# Replacements in a nanobody against a Toprim domain-containing protein

## The starting design

The starting design is a 115-residue nanobody (VHH) modelled against a Toprim domain-containing protein from Nitrososphaerota. The target sequence may cover just one domain.

Target sequence: MLVTEQEIQEIKKFVLQLNSMKDSIVAVEGKRDASALKRLGFSGEVIEFHRFGGIVNFADYVSRYEKIIILFDRDRKGRYLTGKTIQLLQRRTKIDLSFKRKLTSITNGKIRFTEQLICYESYLV

Starting nanobody: QLQLVESGGGLVQAGGSMRLSCAASRNIELSIMGWHRQAPGKQRELVAKISIVGTDYADSVKGRFTISRDNTKNTVYLQMNSLKVEDTAVYYCAAFDPGSAKEYWGQGTQVTVSS

Predicted structure:
């Protein structure tokens, strides 16, 4: 995969911005997604949808946070989970989709699955 | 600013062992830390990396080198066993600090493996 220096710098800024979020939880689908974020330097709390027994249990848990940052995959399942999460959490928790949009912009759409972010790890020291 | 100072290099016979240290001027627990090396006439290459999720190694050193850290001393180590003449290089400590999105490099320490 061709990776530009600007893309690398934007990924570094993305991780910095994500680490700056307070009273927030980052939601991903599974453990490979969480690992990818952490390998890029994310040190905040990451929750994996698949650890819960369904969307209702997941929503109940995350409602304890002021904000949820959704980083589900850019496929049909991820879009469905994003929509259901918004529906269940409206008025209970702020929902942040801006980081998902930033990733699409930074990667020029090359990344459909959050776990694919691991491809940038080799460009970090 | 983050300052990195390597130490522990020197001369060692092939088959021997050596431990490099990298002292950081502040906490490195959340940083991605790496050891790189540059042999004469060659490009700098990653040797080992450590982050909050684990370690990774170049194929040429797997099973022989171990990266570790002591967060209470802000120090990263590279334990090098079964050294080969091919391991002769200047070894550099590097850090990516996700809190500033900046990378930092030490000045390097020479490792010379004699046959």
């Amino acid at each position: 995969m061709l990776v530009t220096e600007q893309e690398i710098q934007e990924i570094k800024k993305f991780v910095l911005q994500l680490n700056s979020m307070k009273d927030s939880i980052v939601a991903v689908e599974g453990k490979r997604d969480a690992s990818a974020l952490k390998r890029l330097g994310f040190s905040g709390e990451v929750i994996e949808f698949h650890r819960f027994g369904g969307i209702v249990n997941f929503a109940d848990y995350v409602s304890r946070y002021e904000k949820i940052i959704i980083l589900f995959d850019r496929d049909r399942k991820g879009r469905y989970l994003t929509g259901k999460t918004i529906q269940l959490l409206q008025r209970r928790t702020k929902i942040d989709l801006s980081f998902k949009r930033k990733l699409t912009s930074i990667t020029n759409g090359k990344i459909r699955f959050t776990e694919q972010l691991i491809c940038y790890e080799s460009y970090l020291v | 600013q983050l300052q990195l100072v390597e130490s522990g290099g020197g001369l060692v016979q092939a088959g021997g062992s050596m431990r490099l240290s990298c002292a950081a001027s502040r906490n490195i627990e959340l940083s991605i830390m790496g050891w790189h090396r540059q042999a004469p006439g060659k490009q700098r290459e990653l040797v080992a990396k450590i982050s909050i999720v684990g370690t990774d190694y170049a194929d040429s050193v797997k099973g022989r080198f171990t990266i570790s850290r002591d967060n209470t001393k802000n120090t990263v180590y590279l334990q090098m066993n079964s050294l080969k003449v091919e391991d002769t290089a200047v070894y550099y400590c590097a850090a990516f600090d996700p809190g500033s999105a900046k990378e930092y490099w030490g000045q390097g320490t020479q490792v010379t493996v004699s046959s």

All structures and binding outcomes here are computed, and none is measured. Numbering runs sequentially along each chain and follows no antibody scheme.

In CDR1, binder L30 rests on target S43 and binder I32 on target L40. In CDR2, I52 and V53 lie against target K38, with V53 also reaching target R39. Binder K49 hydrogen-bonds to the backbone of target E121, whose negative charge sits close to that of binder D56. In CDR3, A94, F96, P98 and A101 together cover target K12, L16, G41, L124 and V125, the last residue of the modelled chain.

Each variant is made from the current lead, initially this design.

## A to Y at position 101

Binder A101 sits against target K12 and L16. For the tyrosine variant, we'd expect binding to be weaker than the current lead's. No reliable pose emerges, but a plausible reading is that the ring is too large to fit beside this helix.

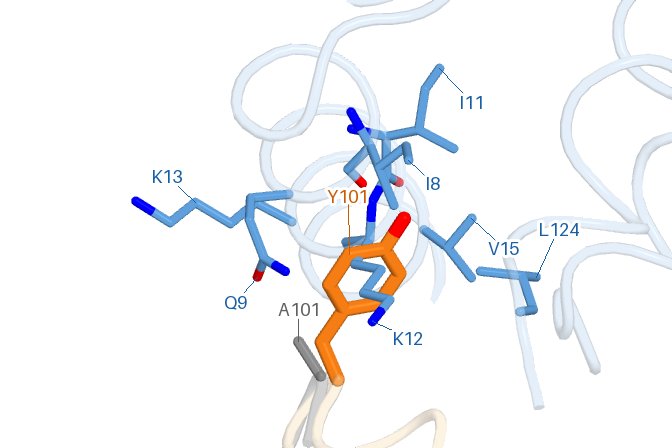
A to Y at position 101, overlaid on the lead's pose near target K12 and V15, with the old side chain gray, the new one orange and target residues blue. These views use one predicted model apiece and draw its polar contacts as dashes; the text follows the consensus of the predictions, so the two can differ.

## K to H at position 49 and I to D at position 52

Binder K49 bonds to the backbone of target E121, and binder I52 leans on target K38. This variant's predicted affinity sinks below the lead's. Its placement is uncertain. Histidine may lack lysine's reach, or aspartate may give up useful nonpolar packing.

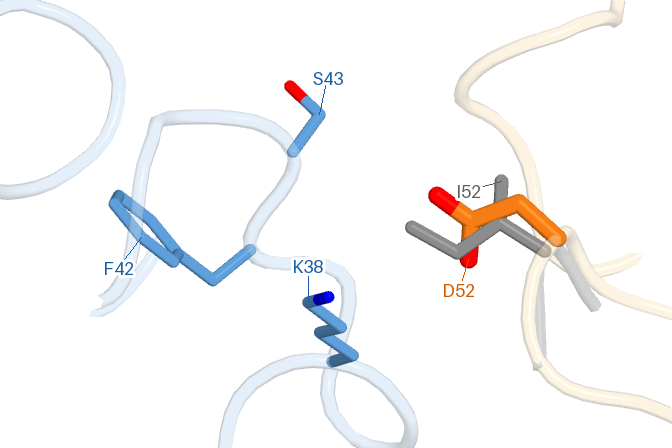
I to D at position 52, overlaid on the lead's pose beside target K38, F42 and S43.

## I to M at position 32 and F to A at position 96

Binder I32 contacts target L40, while binder F96 lies against target K12, L124 and V125. For this variant, modelled binding deteriorates, and the new contacts cannot be assigned. Removing the ring could leave a hydrophobic gap, though the methionine may also contribute.

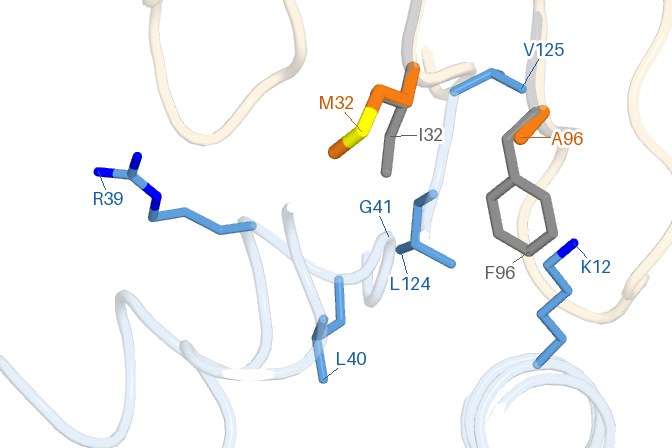
I to M at position 32 and F to A at position 96, superimposed on the lead's pose near target L40, L124 and V125.

## F to E at position 96 and E to F at position 103

This swap moves the ring from position 96, against target K12, L124 and V125, to position 103, where glutamate only grazes K12 and V125. We'd expect weaker binding than the lead's. The pose is unresolved, but placing a charge against leucine and valine is a likely cost.

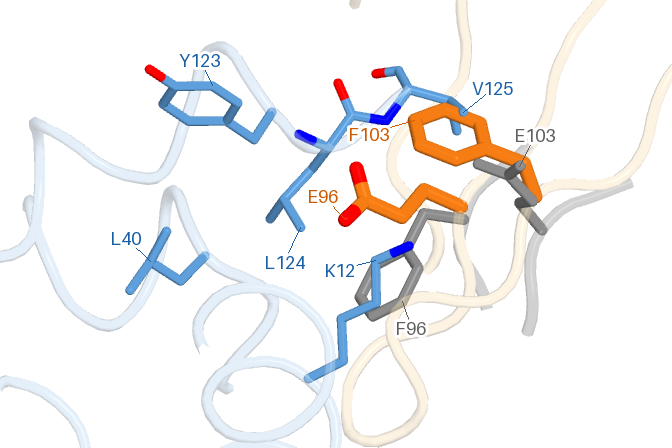
F to E at position 96 and E to F at position 103, overlaid on the lead's pose near target K12, L124 and V125.

## K to F at position 49 and P to H at position 98

Binder K49 donates a hydrogen bond to the target E121 backbone, and binder P98 rests on target G41. Computed affinity falls below the lead's, with no dependable pose. Phenylalanine's side chain cannot make that bond, and histidine may fit poorly against the target loop.

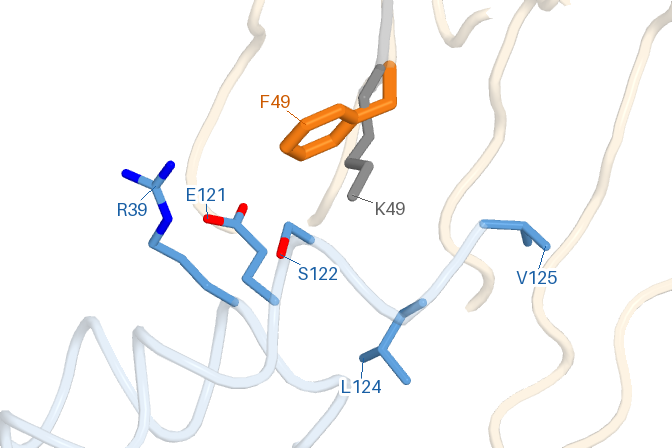
K to F at position 49, laid onto the lead's pose near target E121, S122 and V125.

## I to F at position 52 and F to D at position 96

Binder I52 touches target K38, and binder F96 covers target K12, L124 and V125. Binding is predicted to deteriorate. The geometry is uncertain, though a short, charged aspartate seems a poor substitute for a ring on this largely nonpolar patch.

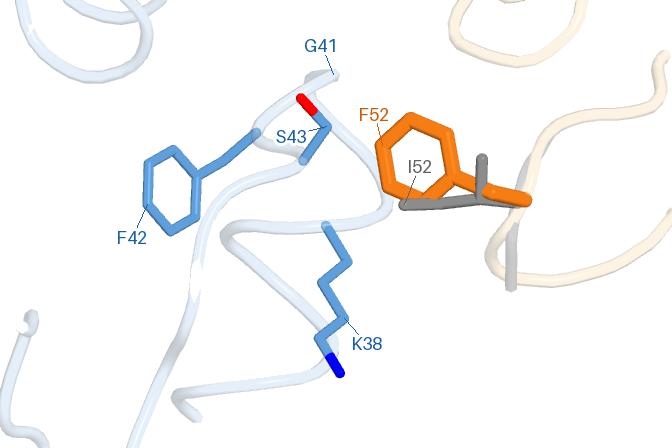
I to F at position 52, overlaid on the lead's pose near target K38, G41 and S43.

## G to V at position 99

Binder G99 just brushes target L16. For the valine variant, we'd expect binding to be weaker than the lead's. There are no trustworthy contacts to explain this. A side chain that branches next to the backbone may restrict the shape of CDR3.

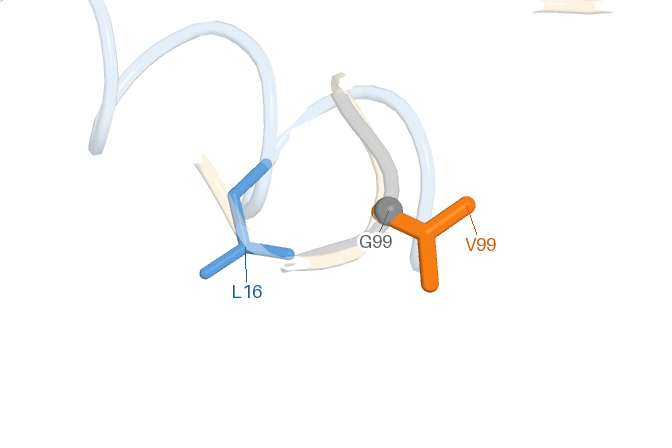
G to V at position 99, beside target L16.

## I to L at position 32

Binder I32 nestles against target L40. The leucine variant's predicted affinity drops below the lead's, and its pose is unsettled. Since size and hydrophobicity hardly change, the position of the branch may matter here.

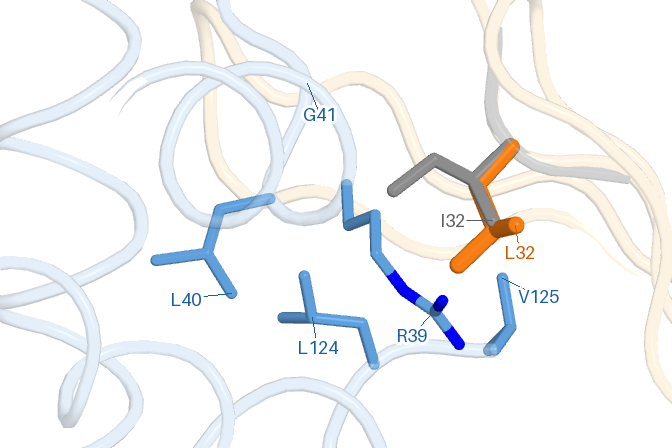
I to L at position 32, superimposed on the lead's pose near target L40, L124 and V125.

## P to N at position 98 and A to E at position 101

Binder P98 meets target G41, and binder A101 meets target K12 and L16. Modelled binding worsens, without a clear placement. Any attraction between the glutamate and target K12 may be outweighed by crowding or by the loss of proline's rigidity.

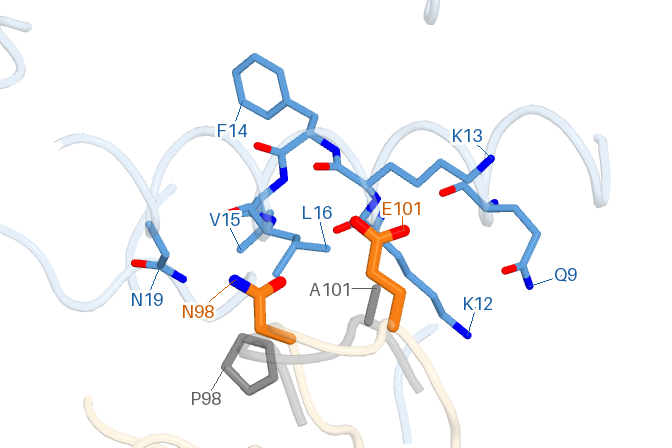
P to N at position 98 and A to E at position 101, overlaid on the lead's pose near target K12, L16 and N19.

## I to F at position 52 and A to I at position 95

Binder I52 lies along target K38, while binder A95 skims target V125. We'd expect this variant to bind more weakly, so the starting design remains the lead. Both replacements add bulk, but without a reliable pose the cause stays open.

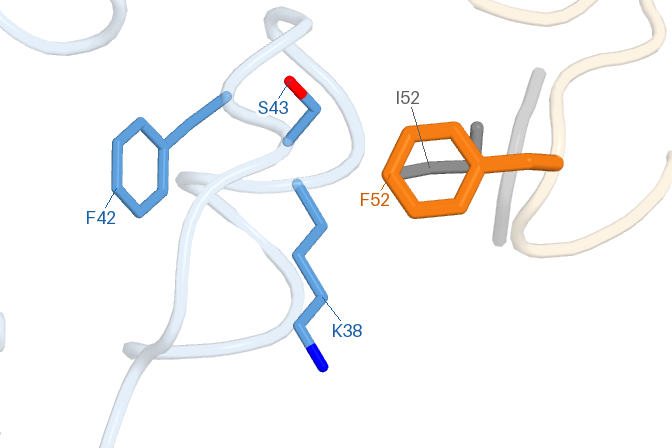
I to F at position 52, with target K38, F42 and S43.

## E to N at position 103

Binder E103 makes only glancing contact with target K12 and V125. The asparagine variant's predicted affinity rises far above the lead's, and it becomes the current lead.

N103 hydrogen-bonds to target K12 and to the backbone of target L124. Elsewhere, binder K49 trades its backbone bond for a salt bridge with target E121 and packs against target E121 and V125. An amide can both donate and accept hydrogen bonds, whereas a carboxylate only accepts them. That probably suits a site offering both a lysine and exposed backbone.

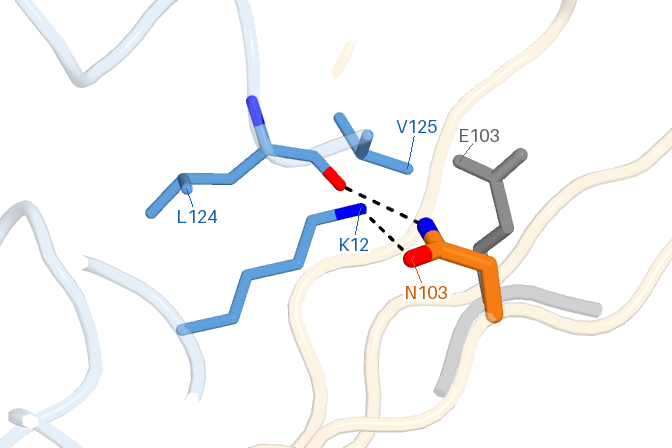
E to N at position 103, with target K12, L124 and V125.

## S to N at position 51 and G to M at position 99

Binder S51 has no consistent target contact, and binder G99 lightly touches target L16. For this variant, predicted binding improves, and both replacements join N103 in the current lead.

Binder N51 hydrogen-bonds to target E121 and the backbone of target R39, while binder M99 settles on target N19. Binder I32 gains contact with target L124, and framework L46 with target V125. The amide's link between separate target segments and the methionine's added packing could each help. Methionine also lacks the branch that may hinder valine here.

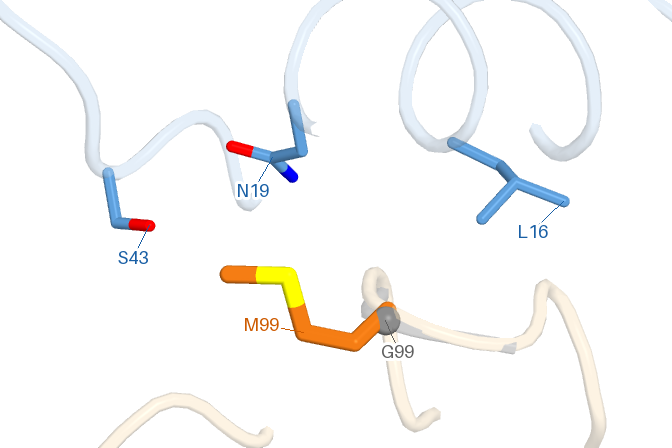
G to M at position 99, with target L16, N19 and S43.

## F to V at position 96 and S to R at position 100

Binder F96 spans target K12, L124 and V125, while binder S100 scarcely reaches target L16. We'd expect binding to be much weaker than the current lead's. No convincing pose results. Valine may underfill the ring's space, and arginine may be unwelcome near target K12.

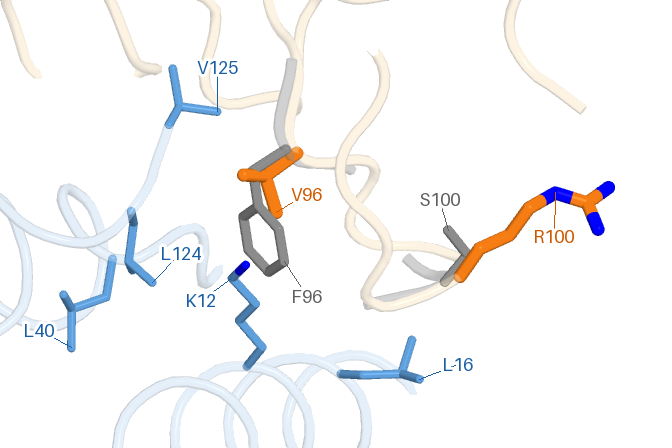
F to V at position 96 and S to R at position 100, with target K12, L16, L124 and V125.

## N to M at position 103

Binder N103 bonds to target K12 and the target L124 backbone. The methionine variant's computed affinity sinks far below the lead's. Its contacts are unresolved, but losing the amide's hydrogen bonds is the likely reason.

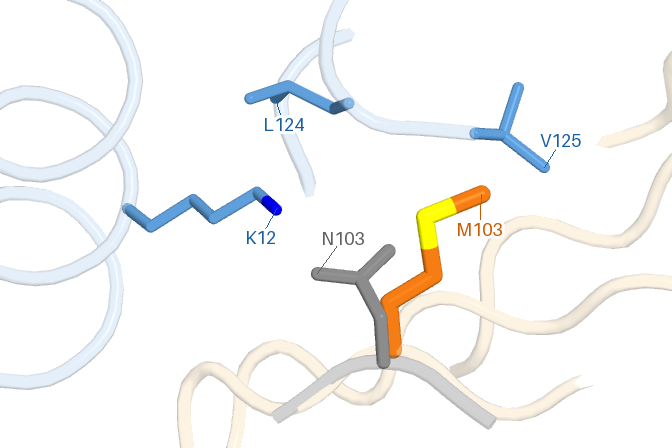
N to M at position 103, with target K12, L124 and V125.

## N to T at position 51 and M to G at position 99

Binder N51 links target R39 and E121, and binder M99 rests on target N19. Modelled binding deteriorates.

T51 only grazes R39 and E121, and G99 returns to brushing target L16. Binder L46 and F96 both lose their packing against target V125. Threonine seems unable to span the gap as asparagine does, although its effect cannot be separated from the loss of methionine.

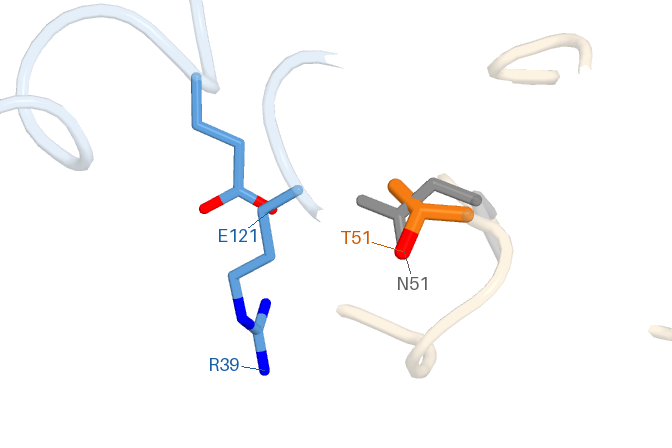
N to T at position 51, with target R39 and E121.

## N to E at position 103

This replacement restores the starting glutamate where binder N103 bonds to target K12 and L124. We'd expect binding to be far weaker than the lead's.

E103 forms a salt bridge with target K12 and contacts target V125, but the L124 backbone bond is gone. Binder K49 exchanges its salt bridge for backbone bonds to target E121 and V125. Binder L46 and K49 stop packing against V125, while binder A94 starts to. The new charge pair apparently cannot make up for the arrangement that asparagine supports.

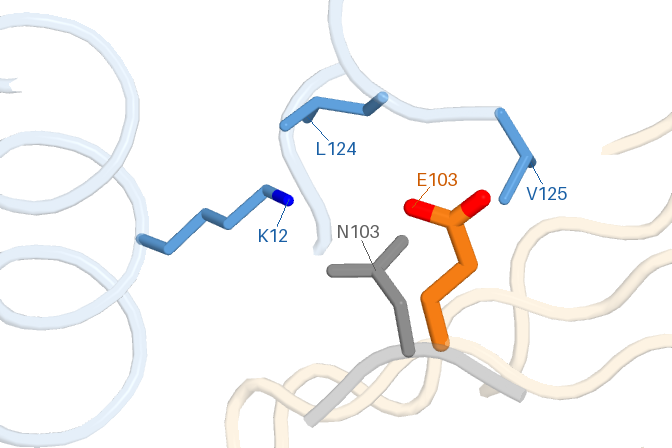
N to E at position 103, with target K12, L124 and V125.

## P to Y at position 98

Binder P98 sits on target G41. The tyrosine variant's predicted affinity falls far below the lead's, with no credible placement. Glycine allows a close approach, which probably suits compact, rigid proline better than a large aromatic side chain.

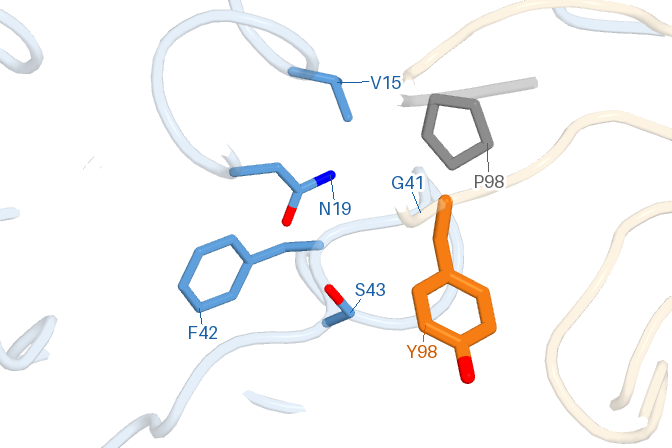
P to Y at position 98, with target N19, G41 and F42.

## F to Y at position 96

Binder F96 presses against target K12, L124 and V125. For the tyrosine variant, binding is predicted to deteriorate.

Y96 keeps the same partners, but binder L46 loses its packing with target V125, as does binder A101 with target L16. Accommodating the hydroxyl may shift the nanobody enough to loosen other contacts.

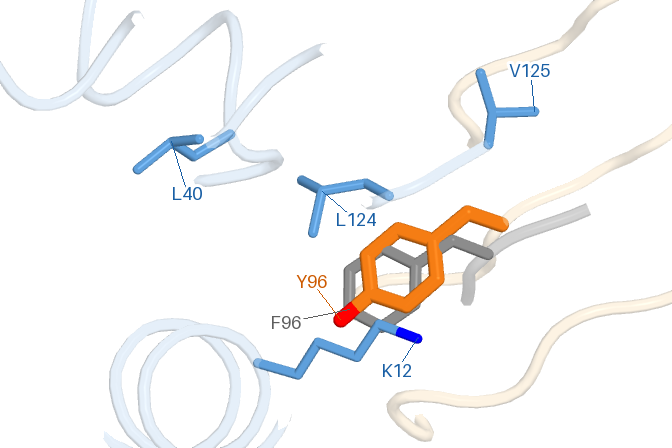
F to Y at position 96, with target K12, L40, L124 and V125.

## K to S at position 49 and N to L at position 103

Binder K49 lies across target E121, S122 and V125, forming a salt bridge with E121 and a hydrogen bond to S122. Binder N103 bonds to target K12 and L124. We'd expect much weaker binding than the lead's.

S49 hardly reaches E121 or V125, and L103 offers only packing against V125. Binder F96 loses its contact with V125, and binder D56 again sits near the like-charged E121. Binder N51 gains packing with target R39, which seems small compensation for the lost polar bonds.

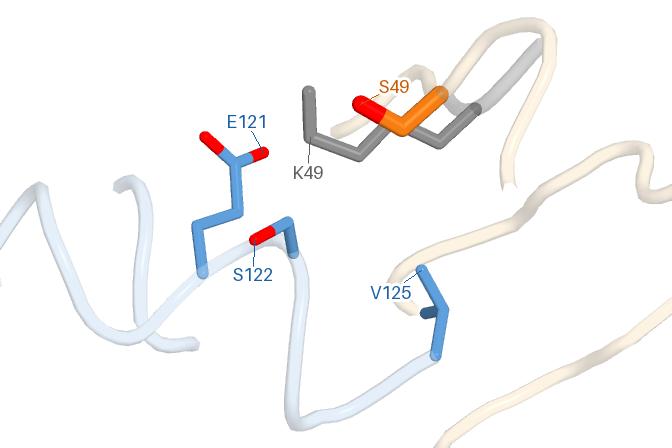
K to S at position 49, with target E121, S122 and V125.

## The final design and what the target wants

The best design overall carries S to N at position 51, G to M at position 99 and E to N at position 103. It is predicted to bind far better than the starting design, with a confidently modelled interface.

Final nanobody: QLQLVESGGGLVQAGGSMRLSCAASRNIELSIMGWHRQAPGKQRELVAKINIVGTDYADSVKGRFTISRDNTKNTVYLQMNSLKVEDTAVYYCAAFDPMSAKNYWGQGTQVTVSS

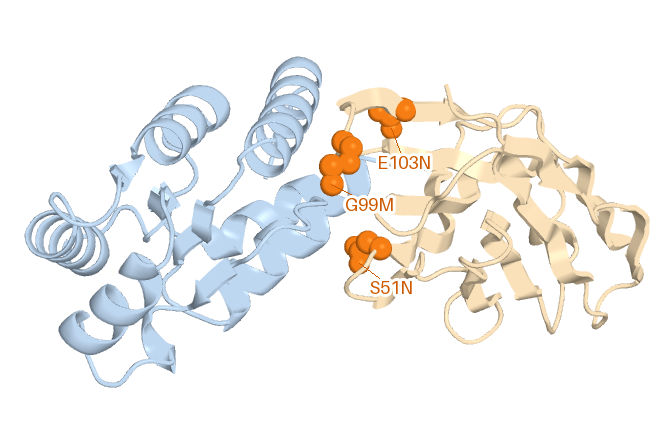
The whole final complex, with the target pale blue, the binder pale orange and side chains that differ from the start as orange spheres.

The predictions favor well-placed polar bonds around the end of the target chain. The clearest case is binder N103, a neutral amide that engages target K12 and the L124 backbone. Glutamate and methionine each fare far worse there, even when glutamate makes a salt bridge. A long, positive K49 and an amide at position 51 suit target E121, though both are varied only in paired replacements. The framework takes part too, with binder H36 bonding to the backbone of target V125 and binder L46 lying against target S122 and V125.

The predictions also favor closely fitted nonpolar side chains: binder F96 on target K12, L124 and V125, binder I32 on target L40, L124 and V125, binder P98 on target G41, and a small A101 beside target K12 and L16. Binder M99 adds contact with target N19, although its separate benefit is unknown.

They argue against aromatic bulk at positions 98 and 101, valine at 99, and trading hydrogen bonds for hydrophobic contact at 103. Every variant that replaces F96 fares worse, and even tyrosine at 96 or leucine at 32 lowers predicted binding, so chemical similarity alone is a poor guide on this surface.